Engineer: The target, from Enterobacteriaceae glutamate 5-kinase, is: MSESQTLVVKLGTSVLTGGSRRLNRAHIVELVRQCAQLHAMGHRIVIVTSGAIAAGREHLGYPELPATIASKQLLAAVGQSRLIQLWEQLFSIYGIHVGQMLLTPRRHGRQRTVPQRPRHSARAAG

The starting binder is: MELSVEELAKRFVKEFKESVEKGEVFDAEAALPGGGKVRIIIYDDDDDDDDDDEDEEERLYQLFALVFSLIPLLNEDGSSESFTPIVIII

Predicted structure:
Amino acid sequence: MSESQTLVVKLGTSVLTGGSRRLNRAHIVELVRQCAQLHAMGHRIVIVTSGAIAAGREHLGYPELPATIASKQLLAAVGQSRLIQLWEQLFSIYGIHVGQMLLTPRRHGRQRTVPQRPRHSARAAG
Amino acid sequence: MELSVEELAKRFVKEFKESVEKGEVFDAEAALPGGGKVRIIIYDDDDDDDDDDEDEEERLYQLFALVFSLIPLLNEDGSSESFTPIVIII
Repeated sequence: MSESQTLVVKLGTSVLTGGSRRLNRAHIVELVRQCAQLHAMGHRIVIVTSGAIAAGREHLGYPELPATIASKQLLAAVGQSRLIQLWEQLFSIYGIHVGQMLLTPRRHGRQRTVPQRPRHSARAAG
Repeated sequence: MELSVEELAKRFVKEFKESVEKGEVFDAEAALPGGGKVRIIIYDDDDDDDDDDEDEEERLYQLFALVFSLIPLLNEDGSSESFTPIVIII
């Protein structure tokens, strides 16, 4: 019976951008290459990725937006699509299709002194 | 006694903090309660400049707990997609 192993690789925004304002595709290409090798060995791969806001900014050409949660949500929505497309395209080089899952971690970010009124105040404060 | 998802998550938070203190890439394994192994690798990235003073330990716990609870669900049926790579956007 072969041993089942799941490999979870978590990537923060700084790793994805290499410290710049755009995605560092060379880093991502190399990671996908290594994941594809492990996948070919029978391992399950789970990639936990951030960087949607950075990807959204890059895709939209670095628009000047107000520093609000709504702006970040817009950028993240655009960037999420961009990130998934990138991961799918890179894995497809190896004939590997990927599934996707969009998760928004629960925010406990409290308004310390009513700095902004994001939509989360439309629900009871948690 | 079996380790629960919560106990595994607490253990991994502790191990992650130790790896950060040593300046090492986090790379640890655990056996899942339902069988199989999971290996979690977190590349040490520079912290994003999020001004949130939120307890990073709690955020890490929630991440690990999510991962450990999610993997059995992806494997629940053992059908065709159990080996498909999954990209989780957070």

What is the site like?

Analyst: The binder's second strand pairs with target Thr6 to Lys10, its third runs between target segments Ile45 to Thr49 and Gly99 to Leu103, and its second helix packs against the sheet. An acidic binder loop lies near target Ser14. Structures and binding outcomes alike are computed, not measured.

Engineer: Does L70A with F83I enhance affinity over the starting design?

Analyst: No, predicted affinity is comparable. Helix position 70 only grazes target Met101 either way. Loop position 83 keeps its hydrogen bond to target His39, which uses the backbone and so needs no particular side chain.

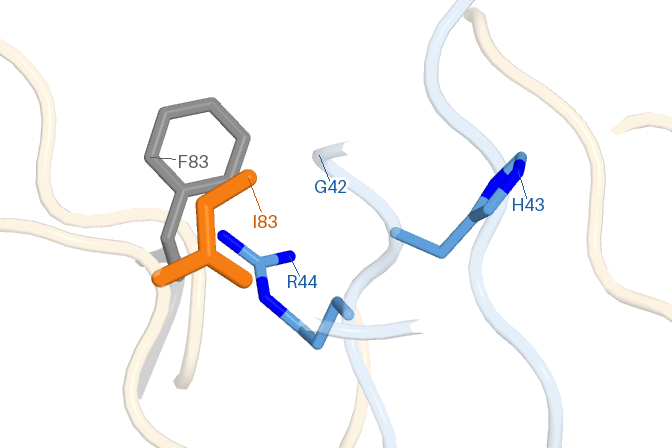
F83I near target Gly42, His43 and Arg44, with the old side chain gray, the new orange and target residues blue. Only one of the repeated predictions is pictured each time, with dashes for its possible hydrogen bonds; a bond that most other predictions lack is treated as absent in the text.

Engineer: Is V38H, I41M, I42S and L66Y an upgrade?

Analyst: No, a large predicted downgrade, with no reliable pose. Strand residues Val38, Ile41 and Ile42 originally touch target Thr6, Leu7 and Lys10, and helix residue Leu66 touches target Leu103. Losing three strand-favoring, branched side chains may destabilize the pairing.

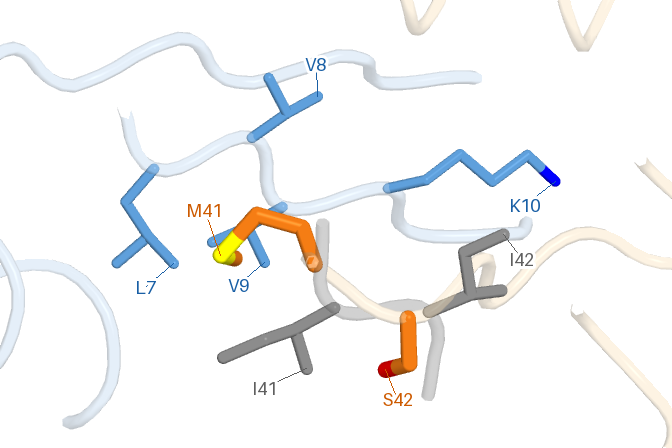
I41M and I42S overlaid on the earlier pose, beside target Leu7 to Lys10.

Engineer: In what direction, if any, would D45G with F83R move binding?

Analyst: Upward, by prediction, so this becomes the working design. Gly45 only brushes target Lys10, and Arg83 loses the bond to target His39. But the pose shifts: binder Asp44 bonds to target Ser14, and binder Asp51 forms a salt bridge with target Lys72. Glycine's flexibility may let the loop settle. The third strand also slips by one residue.

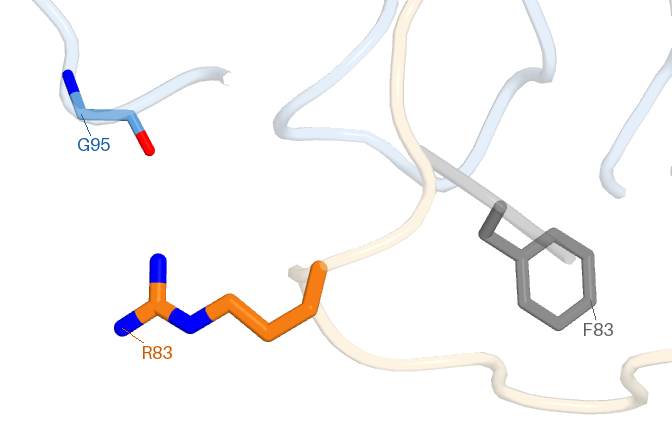
F83R near target Gly95, with the old binder overlaid on the new pose.

Engineer: Sort E29N with I89V: stronger, weaker or no change?

Analyst: Weaker, as modelled. First-strand position 29 loses its hydrogen bond to target Gln5. Third-strand Val89, a carbon smaller, keeps target Val48 but no longer reaches Val46. Either loss could matter.

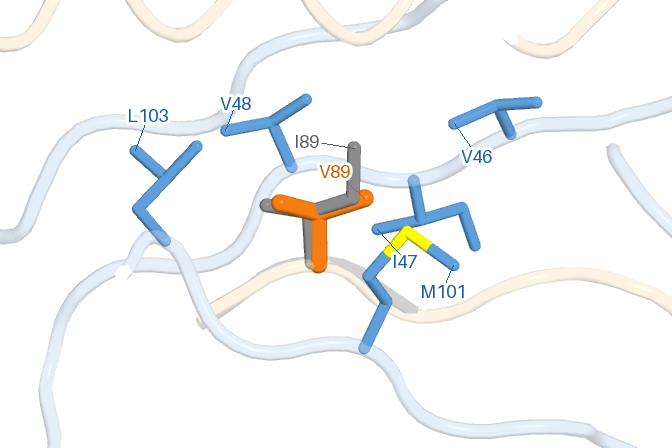
I89V beside target Val46, Val48 and Leu103.

Engineer: What happens to binding with S80T and I88L?

Analyst: It likely stays put. Loop residue Thr80 merely grazes target Arg44. The third strand slips back, moving position 88 from target Ile84, Trp87 and Val98 to Val46, Val48, Met101 and Leu103, apparently an even hydrophobic trade.

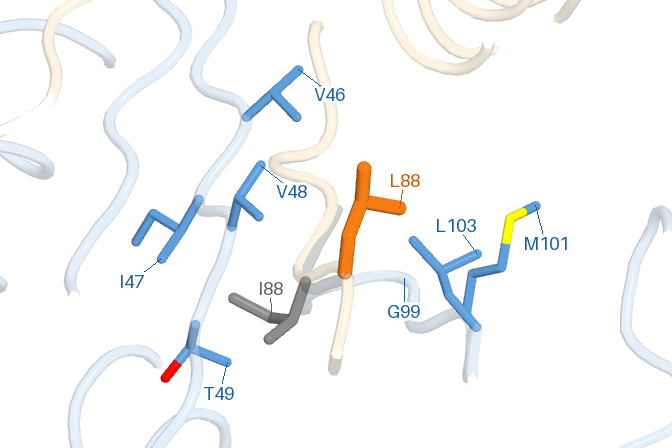
I88L among target Val46, Val48, Met101 and Leu103.

Engineer: Does I88V with I89L undermine the working design?

Analyst: No, it is predicted to keep pace. The strand shifts here too: Val88 takes over packing against target Val48, while Leu89 moves to target Gln80 and Ile84. Both surfaces keep an aliphatic partner.

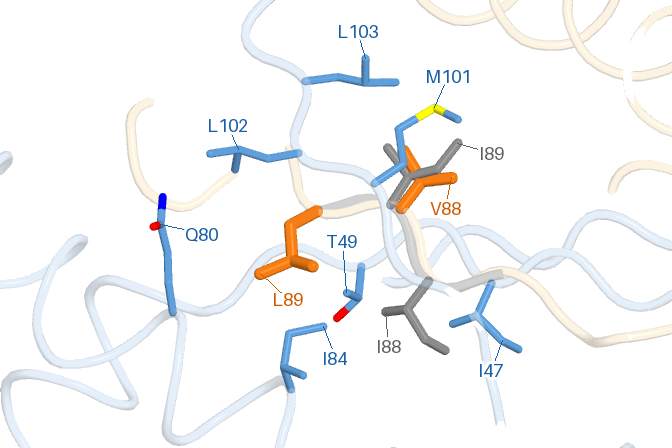
I88V and I89L near target Ile47, Gln80, Ile84 and Leu103.

Engineer: Do I42Q, D46R, L66W and D77W enhance affinity?

Analyst: No, predicted affinity is greatly diminished. Gln42 adds a hydrogen bond to target Lys10, but charge-reversed Arg46 loses the loop's bonds to target Thr13 and Ser14. Trp66 still touches target Met101 and Leu103, and position 77 stays out of contact. Loop disruption is one plausible cause.

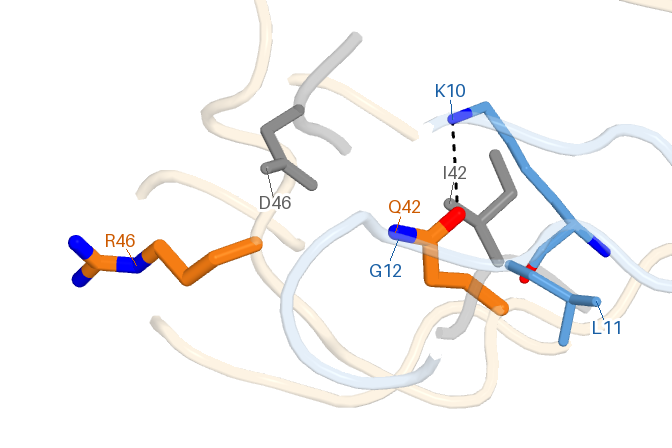
D46R and I42Q near target Lys10 to Gly12, with the old binder overlaid on the new pose.

Engineer: Is D47E, D48E, I88F and I90V an upgrade?

Analyst: No, a predicted downgrade. In the loop, Glu47 gains a salt bridge to target Lys10, while Glu48 loses target Ile53. The strand shifts, putting Phe88 against target Val46 and Val48 and taking Val90 off target Gln80. The ring may fit poorly, though nothing isolates it.

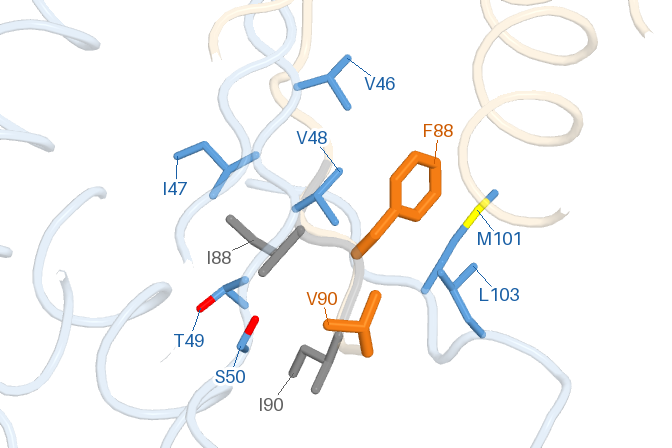
I88F and I90V beside target Val46 to Ser50, Met101 and Leu103.

Engineer: Which way would D48N with S82N move binding?

Analyst: Neither way, by prediction. Neutral Asn48 leaves target Ile53, and loop position 82 loses a marginal touch on target His39. Binder Asp51's bridge to target Lys72 also goes, suggesting it is dispensable.

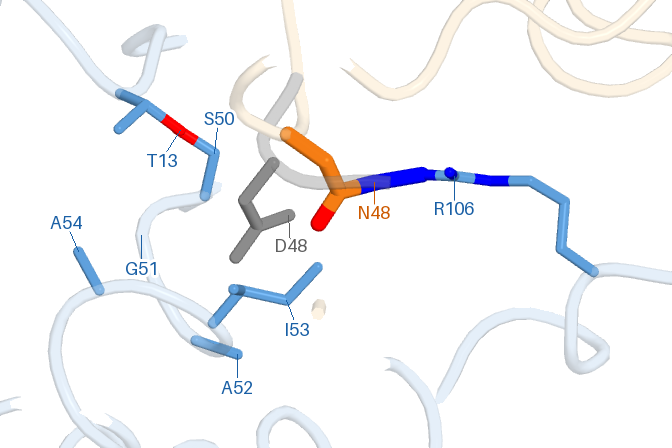
D48N near target Thr13, Ile53 and Arg106.

Engineer: Which bin takes E29D, Y43F, E58R and I89V: stronger, weaker or unchanged?

Analyst: A weaker binder, as computed. Shorter Asp29 misses target Gln5, loop residue Phe43 loses target Leu11, and helix residue Arg58 only skims target Arg106. Val89 again loses target Val46, but both I89V variants also alter Glu29, so the effects cannot be separated.

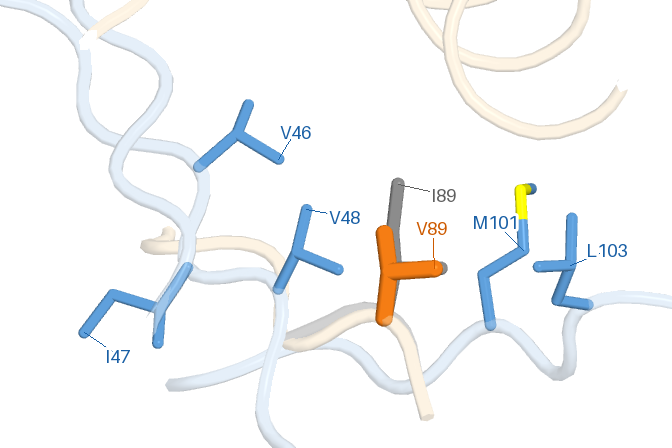
I89V near target Val46 to Val48, Met101 and Leu103.

Engineer: What happens with V38Y, L66V, S80N and T84M?

Analyst: Binding likely falls sharply, and no dependable pose emerges. In the working design, Val38 contacts target Thr6, Leu66 covers target Met101 and Leu103, and Thr84's backbone bonds to target His39; Ser80 has no steady partner. Valine suits helices less than leucine does, which may contribute.

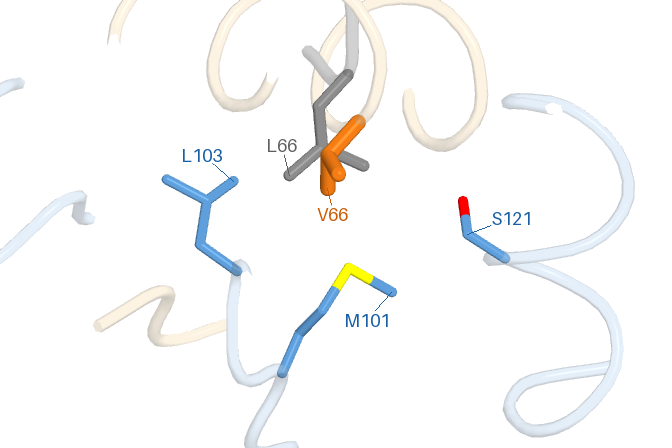
L66V with target Met101, Leu103 and Ser121.

Engineer: Do D50N, D52Q, D77S and P85R undermine the working design?

Analyst: No, predicted binding keeps pace. The three aspartates have little contact to lose, and Gln52 picks up target Ile69. Loop position 85 trades target Val98 for His39, Gly42 and Arg44, while other contacts drop away, perhaps cancelling the gains.

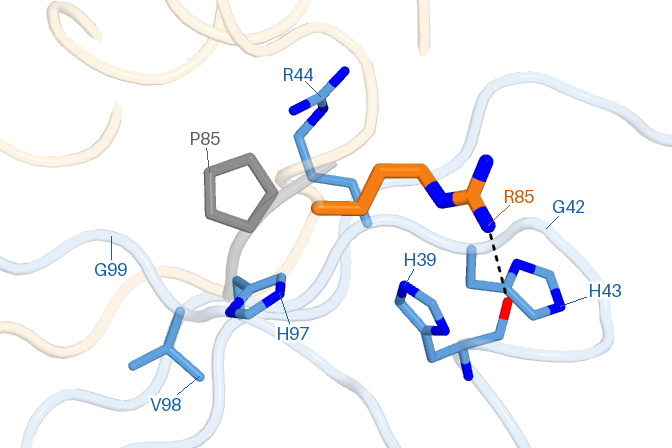
P85R near target His39, Gly42, Arg44 and Val98.

Engineer: Does I71F with I90F enhance affinity?

Analyst: No, modelled affinity is diminished. Helix residue Phe71 adds target Val46 to its Thr6 contact, and terminal Phe90 adds target Leu83, Ile84, Gln100 and Leu102. These gains do not explain the decline; the rings may crowd the interface.

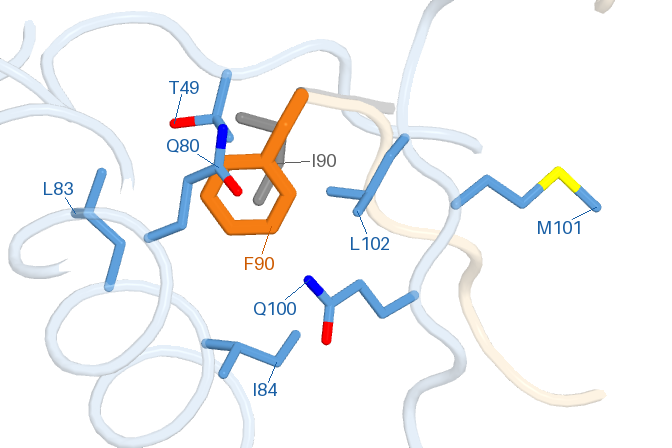
I90F among target Gln80, Leu83, Ile84 and Leu102.

Engineer: Is R39M, I41M, D51P and S82G an upgrade?

Analyst: No, a predicted downgrade. Both methionines keep the second strand's backbone pairing, but Met39 loses target Gln5 and Met41 loses target Leu7. Pro51 cannot bridge to target Lys72, and Gly82 has no steady contact. Pairing alone seems insufficient.

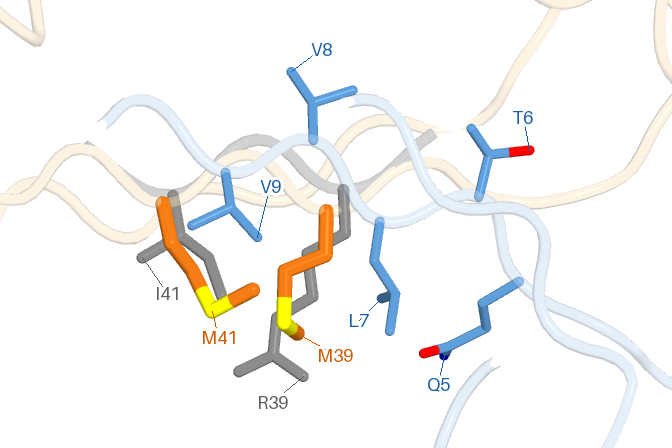
R39M and I41M along target Gln5 to Val9.

Engineer: Where would D51E with D52G move binding?

Analyst: It is expected to stay put. Glu51 keeps the charge but only brushes target Lys72, and position 52 is unengaged either way. This end of the loop looks tolerant.

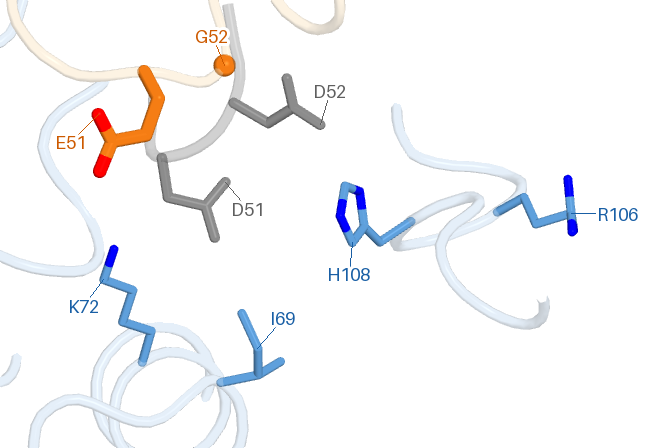
D51E and D52G near target Ile69, Lys72, Arg106 and His108.

Engineer: Sort I41V, D46N, L66Q and I71P: stronger, weaker or unchanged?

Analyst: Much weaker, by prediction. The pose shifts, with Val41 losing target Leu7, Asn46 losing target Thr13, polar Gln66 losing target Met101, and Pro71 losing target Thr6. Proline may also distort the helix.

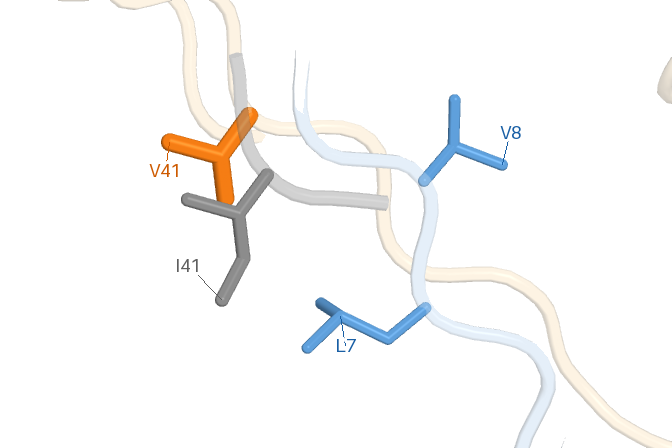
I41V beside target Leu7 and Val8.

Engineer: What happens with E15K, G36Q, F68N and I88N?

Analyst: Binding likely goes up, and these mutations are kept. Second-strand Gln36 gains a hydrogen bond to target Thr6. The third strand shifts back, and Asn88 leaves its hydrophobic patch to bond with the backbone of target Leu102 and Leu103. Its amide may satisfy backbone groups that isoleucine cannot. Helix positions 15 and 68 have no steady contact before or after. No single mutation can be credited.

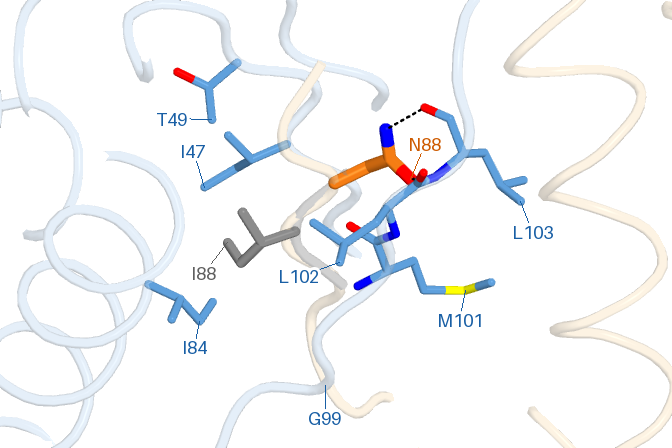
I88N near target Ile47, Thr49 and Met101 to Leu103.

Engineer: Which design is best overall?

Analyst: That variant, carrying E15K, G36Q, D45G, F68N, F83R and I88N. Its predicted binding is far better than the start's, with a confidently modelled interface. Its sequence is: MELSVEELAKRFVKKFKESVEKGEVFDAEAALPGGQKVRIIIYDGDDDDDDDDEDEEERLYQLFALVNSLIPLLNEDGSSESRTPIVNII

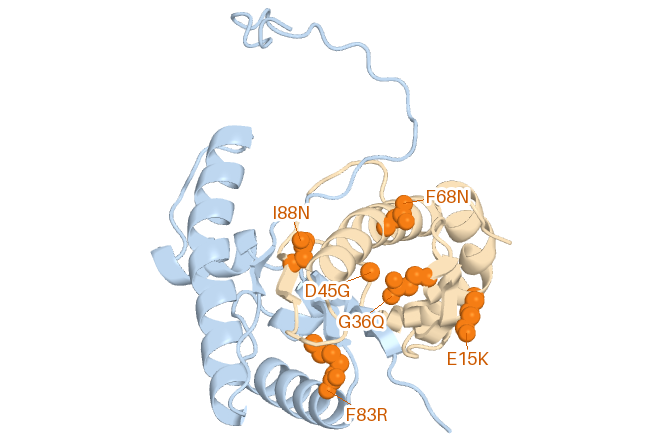
The final complex, target pale blue and binder pale orange, with side chains that differ from the start as orange spheres.

Engineer: What does this target want from a binder?

Analyst: The predictions favor two paired strands backed by a hydrophobic helix face. On the binder, that means branched side chains at 38 and 40 to 42, aliphatic ones at 86, 87, 89 and 90, and leucines at 63 and 66. Every variant replacing Leu66 fares far worse, though always alongside other mutations.

They also favor polar groups with partners: Gln36 at target Thr6, Asn88 at the target backbone, and Asp44 and Asp46 at target Ser14 and Thr13, flanking a flexible Gly45. Binder positions 50 to 52 look more forgiving.

With the caveat that mutations come in groups, the predictions argue against aromatics at 38, 66, 71, 88 and 90, shrinking Ile89, replacing Ile41 or Asp46, and putting proline in the second helix.